Designing a minibinder against PaREP6

The binding site on PaREP6, a protein from Thermoprotei, posed a problem of mixed chemistry. Greasy side chains lay among acidic and basic ones on a largely helical surface, so a binder had to cover nonpolar groups without stranding charges away from water.

Target sequence: MELLEEWRKADEEARRIRRESADWNFIEKQPELIKTALKLLVETGDLKMISKLFDIPLSELNDLRLKAKILLVLS

Starting design, a 91-residue minibinder: MSLDEFERRHEELAERYERVRRAGSPGAYRELREIAQDLLNLYKEFARQQFGPGAGKASLPDDVVTEKDLINFIEFMIRVIEALIEMFRNQ

Co-folded model of the target and the binder:
């Protein structure tokens, strides 16, 4: 499954980039709900789904993402 | 619900998901939809406990329609719950 393996490698690389770019001091200072949402955003890269799961408006979560310096892969 | 119980329920659902995927039989859509709803409900129960009653309001997104959508949603939820378990176990 060559395409599946390449997808897994790209997903792992995107996650590594998010982990390396993230401002962990900012994230750790947030209230527990926001801190958890941002950590899950680093792990998954899925802004829309994290917004829905945590009931945080998408625009507010994106503002927090930018302050946390979490680099998302644009399609 | 304890973190151990959260983990056990998650493992049961993940195993059920894997069995459905291995089987590949007709009718998988209904079982996948049940698994997706059960994973979401498990997350909501944990979220209400950890973050308060308002935190567990998520519903199955209306753009989750096809079998492929359900598979993608389930795999996403499995990753989310695994990450939550790791985060709270390390506290």
């Amino acid at each position: 499954m060559e395409l599946l393996e390449e997808w897994r490698k790209a997903d792992e690389e995107a996650r590594r980039i998010r982990r390396e770019s993230a401002d962990w001091n900012f994230i750790e200072k947030q209230p527990e709900l926001i801190k958890t949402a941002l950590k899950l955003l680093v792990e998954t890269g899925d802004l829309k789904m994290i917004s829905k799961l945590f009931d945080i408006p998408l625009s507010e979560l994106n503002d927090l993402r930018l302050k946390a310096k979490i680099l998302l892969v644009l399609s | 619900m304890s973190l151990d119980e959260f983990e056990r329920r998650h493992e049961e659902l993940a195993e059920r998901y894997e069995r459905v995927r291995r089987a590949g039989s007709p009718g998988a859509y209904r079982e996948l939809r049940e698994i997706a709803q059960d994973l979401l409900n498990l997350y909501k129960e944990f979220a209400r406990q950890q973050f308060g009653p308002g935190a567990g309001k998520a519903s199955l997104p209306d753009d989750v329609v096809t079998e492929k959508d359900l598979i993608n949603f389930i795999e996403f939820m499995i990753r989310v719950i695994e990450a939550l378990i790791e985060m709270f176990r390390n506290q």

Every complex described here was modelled, and every binding outcome is a prediction rather than a measurement. In each round, changes were made to the best binder so far, the incumbent, and judged against it.

Round 1. With A58G/F73M, predicted binding was reduced. Alanine 58, in a binder loop, had rested on target L53, which glycine only grazed. Methionine 73, in helix 3, still met target M49. The lost methyl group or a looser loop may have mattered, but the changes were not tested separately.

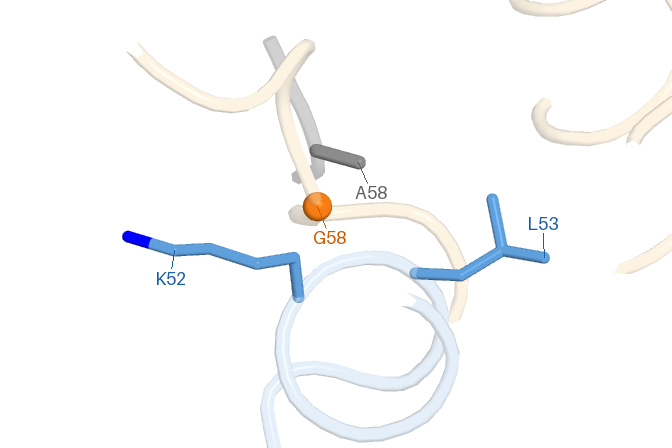
A58G near target K52 and L53, with the old side chain gray, the new one orange and target residues blue. Throughout, dashed lines are the polar contacts of just the one model drawn; only those that persist from model to model count as bonds in the text.

Round 2. M87S was predicted to be very harmful. The helix 3 methionine had lain against target K39 and L40, whereas the serine variant could not be placed on the target with confidence. A short polar side chain presumably could not cover that surface, although the uncertain model left this unresolved.

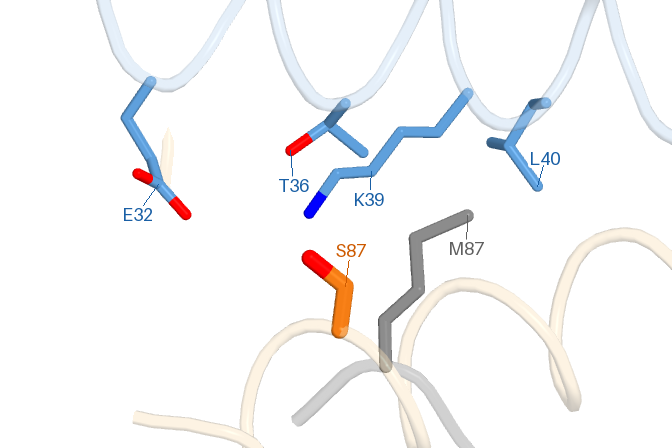
M87S with target E32, T36, K39 and L40.

Round 3. A47L improved predicted binding and became the incumbent. Alanine at this helix 2 position had made no consistent contact, but leucine reached target F54. Burying more of that aromatic ring probably explained the gain, which came despite the loss of a hydrogen bond between binder Q91 and target E32.

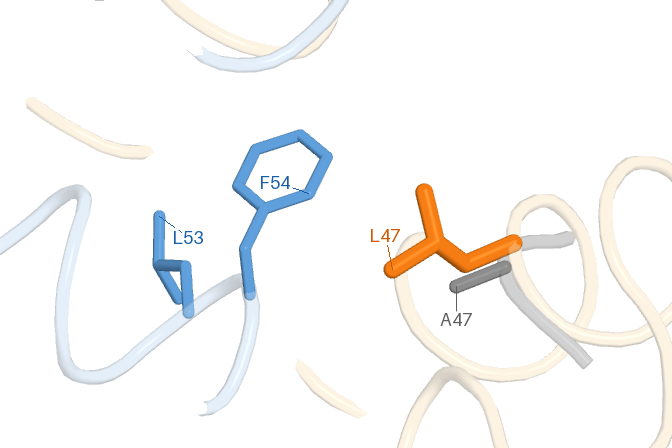
A47L with target L53 and F54.

Round 4. Y43F/L47M was predicted to be helpful and was carried forward. In helix 2, phenylalanine 43 gave up the tyrosine's hydrogen bond to the backbone of target L53, but lay against both L53 and F54. Methionine 47 kept the contact with target F54, and binder F76 now reached target I50. Broader nonpolar packing apparently outweighed the hydrogen bond, though neither change could be credited alone.

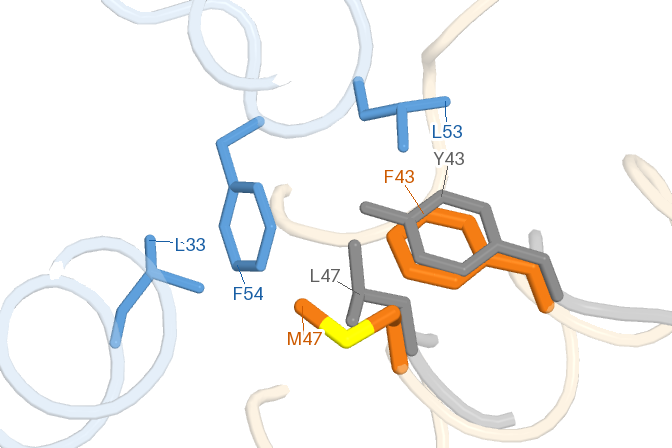
Y43F/L47M with target L33, L53 and F54.

Round 5. Predicted binding fell sharply with F43Q/A58L/R79Q/A83I. Glutamine 43 left target F54 and only brushed L53. In helix 3, glutamine 79 lost the arginine's salt bridge to target D11 and its hydrogen bond to the backbone of E43. Leucine 58 and isoleucine 83 touched more of the target, seemingly without making up for these losses.

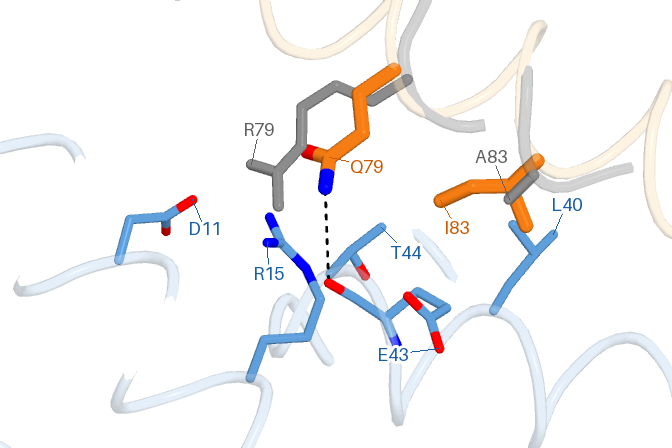
R79Q/A83I with target D11, R15, L40, E43 and T44.

Round 6. A58L/V80F/A83N/L84M reduced predicted binding. Residues 58, 83 and 84 kept their partners, while phenylalanine 80, in helix 3, extended to target I50 and F54. Meanwhile binder F43 lost target F54, and binder F76 lost target I50 and L53. The new ring may have displaced its neighbours from surface they already covered.

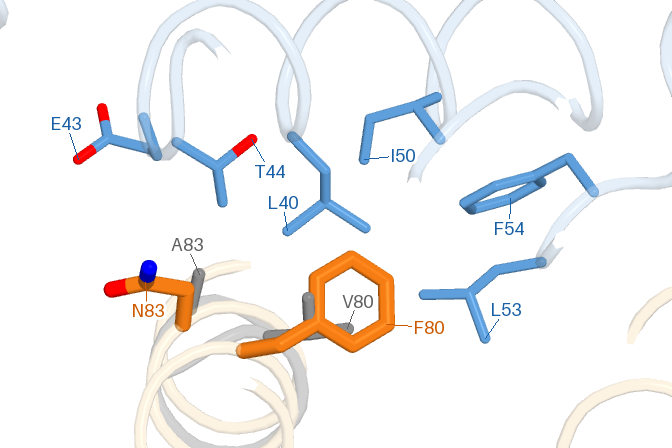
V80F/A83N with target L40, E43, T44, I50, L53 and F54.

Round 7. For M47L/K57R/D63E/A83L, predicted binding was improved, making this the incumbent. Leucine 83 added target L40 to the alanine's contact with E43. In the loop, the longer glutamate 63 formed salt bridges with target K48 and K52, where aspartate had reached only K52. Leucine 47 stayed on target F54, and arginine 57 merely skimmed target D55. The added packing and charge pairing were both plausible contributors.

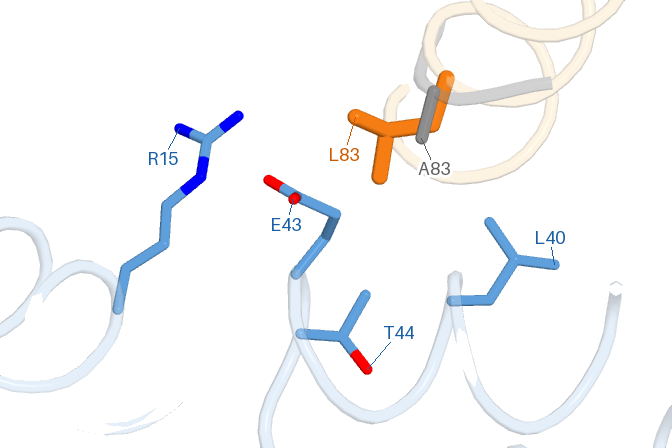
A83L with target R15, L40, E43 and T44.

Round 8. F73A left predicted binding essentially unchanged, and the incumbent stood. The ring's contact with target M49 disappeared, while the binder loop made new contacts, including a backbone hydrogen bond from S59 to target K52. The ring appeared dispensable, perhaps because binder F76 also covered that methionine.

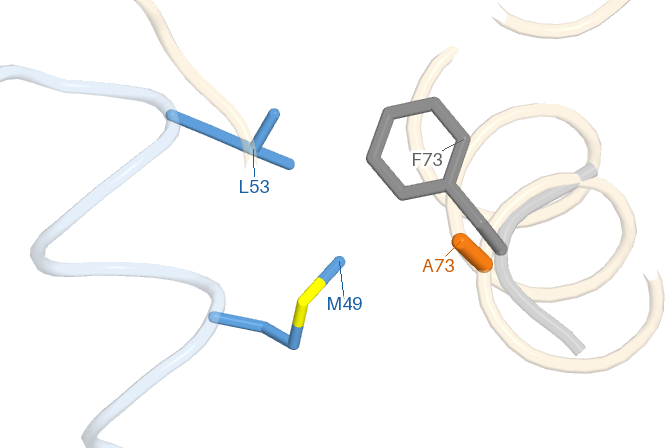
F73A with target M49 and L53.

Round 9. F43L/F51E/A55S/M87R was predicted to be severely harmful. Leucine 43 no longer reached target F54. In helix 2, glutamate 51 kept only target L33 of the E32, L33 and T36 patch that phenylalanine had covered, and serine 55 lost a faint contact with L33. Arginine 87 left target L40 and put positive charge beside K39. Lost packing and repulsion probably compounded each other.

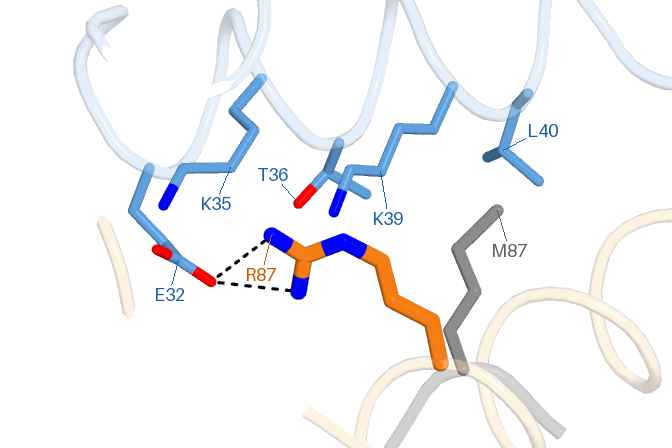
M87R with target E32, K35, T36, K39 and L40.

Round 10. L40A/L47V/E63D/F76Y lowered predicted binding. Alanine 40 lost a marginal contact with target L53, valine 47 still met target F54, and aspartate 63 lost the salt bridge to target K48. In helix 3, tyrosine 76 hydrogen-bonded to target T44 but withdrew from I50 and L53. Its hydroxyl may have drawn the ring off the nonpolar surface, though the other changes clouded this inference.

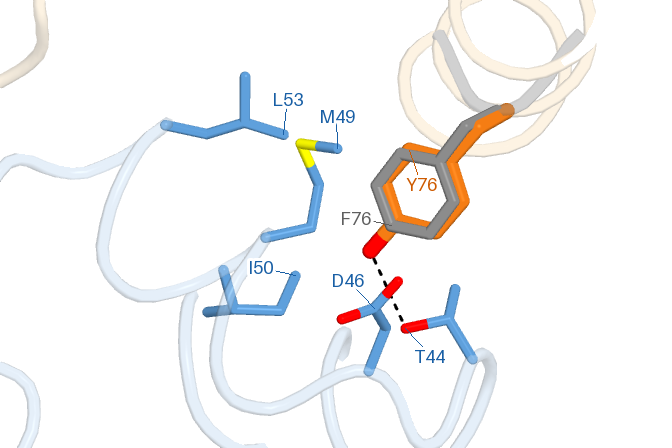
F76Y with target T44, D46, M49, I50 and L53.

Round 11. F51W/P61I/R79F/L83N was predicted to be harmless, but did not displace the incumbent. Tryptophan 51 covered the same patch as phenylalanine, isoleucine 61 lost target K52, and asparagine 83 lost target L40. Phenylalanine 79 traded the arginine's polar bonds for packing on target E43 and T44, and removed a positive charge near R15. Gains and losses may have cancelled.

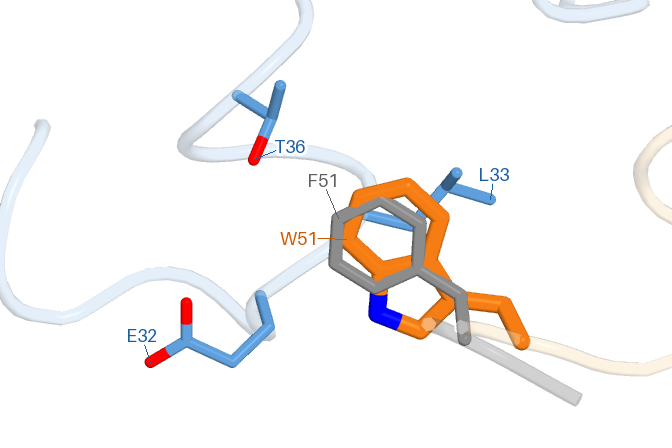
F51W with target E32, L33 and T36.

Round 12. After M77L, predicted binding was about the same, and the change was not kept. Both side chains reached from helix 3 to target L53, suggesting that either medium-sized hydrophobic residue would serve.

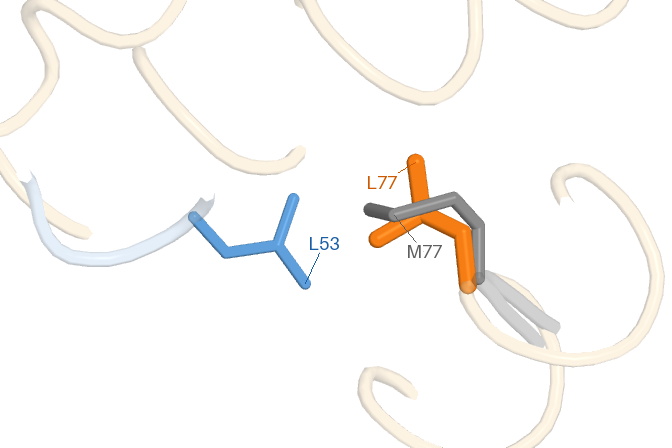
M77L with target L53.

Round 13. F76I was predicted to be harmful. Phenylalanine had spanned target T44, D46, M49, I50 and L53, whereas isoleucine retained only M49. The shorter, branched side chain apparently lacked the ring's reach.

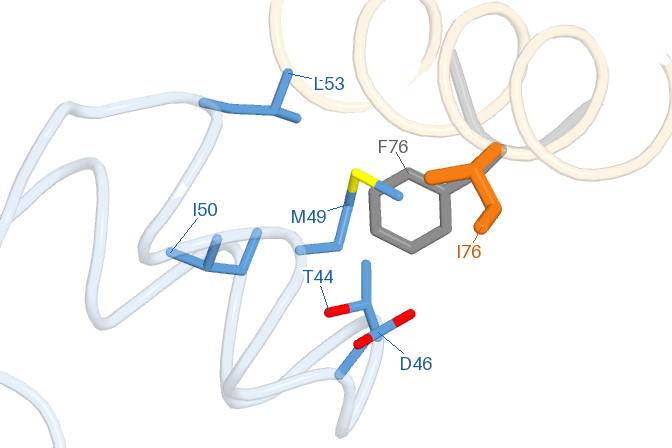
F76I with target T44, D46, M49, I50 and L53.

Round 14. L47F/F51Q/M77S/L83V greatly reduced predicted binding. Phenylalanine 47 moved from target F54 to L33 and T36, a patch that glutamine 51 had vacated. Serine 77 scarcely reached target L53, and valine 83 kept target L40 but lost E43. Packing had thinned along both helices, so no single cause could be assigned.

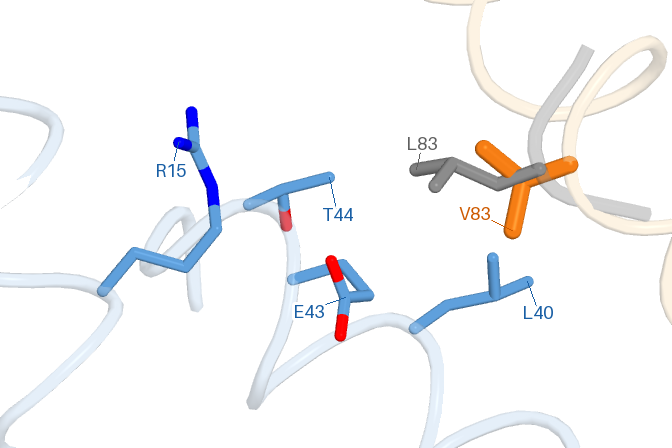
L83V with target R15, L40, E43 and T44.

Round 15. Predicted binding declined with F76L. Like isoleucine, leucine touched only target M49, leaving the rest of the ring's footprint. Hydrophobicity alone therefore seemed insufficient here without a broad, flat side chain.

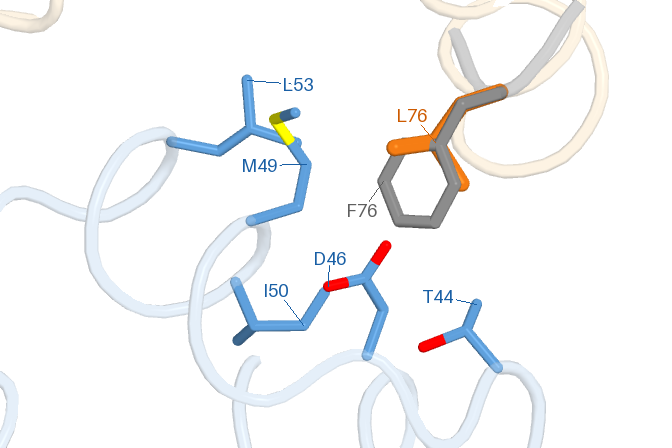
F76L with target T44, D46, M49, I50 and L53.

Round 16. A58L/R79H/V80A/L83M brought a large reduction in predicted binding. Leucine 58 added target K52, and residues 80 and 83 kept their partners, but binder L84 lost target L40 and binder F76 lost target I50. Histidine 79 gave up the arginine's salt bridge and hydrogen bond and, like glutamine earlier, hardly touched the target. The lack of either polar bonds or packing there may have contributed.

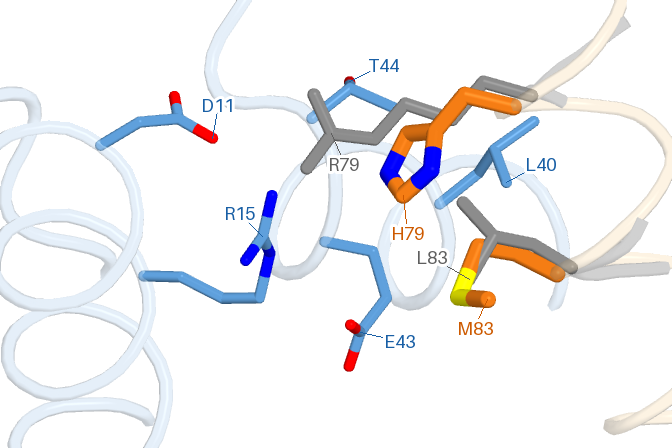
R79H/L83M with target D11, R15, L40, E43 and T44.

Round 17. L47Y/F76E was predicted to be strongly harmful. Tyrosine 47 kept target F54, hydrogen-bonded to its backbone and reached L33. Glutamate 76 abandoned target T44, I50 and L53 and placed negative charge beside D46. It was the likelier cause, given the other replacements of this ring, although it was not tested alone.

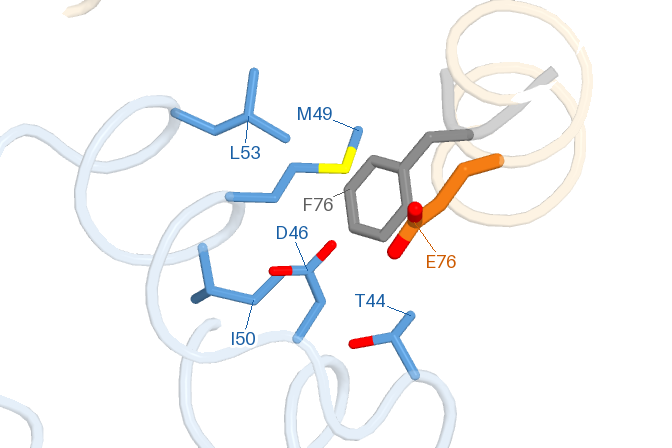
F76E with target T44, D46, M49, I50 and L53.

The best design was the incumbent from round 7, which differed from the start by Y43F/A47L/K57R/D63E/A83L. Its interface was modelled with confidence, and its predicted binding was greatly improved over the start.

Final design: MSLDEFERRHEELAERYERVRRAGSPGAYRELREIAQDLLNLFKEFLRQQFGPGAGRASLPDEVVTEKDLINFIEFMIRVIELLIEMFRNQ

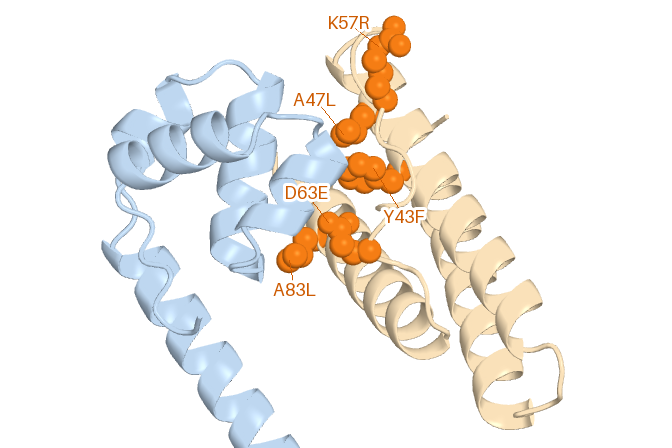
The final complex, with the target pale blue, the binder pale orange and side chains that differ from the start as orange spheres.

Overall, the predictions favored continuous nonpolar packing from binder helices 2 and 3, bordered by complementary charge. Single changes gave the firmest evidence: phenylalanine at binder position 76 to span target T44 through L53, methionine rather than serine at 87 against target K39 and L40, and leucine rather than alanine at 47 against target F54. Position 77 accepted methionine or leucine, and 73 needed no ring.

Combined changes suggested, less firmly, phenylalanine at binder position 43 over target L53 and F54, an aromatic at 51 over target L33 and T36, leucine at 83 on target L40, and glutamate at 63 between target K48 and K52. Position 79 appeared to suit arginine paired with target D11, or a ring able to pack on target E43 and T44. The predictions disfavored small or polar replacements at the main packing positions, a bulky ring at 80, and like charges facing target D46 or K39.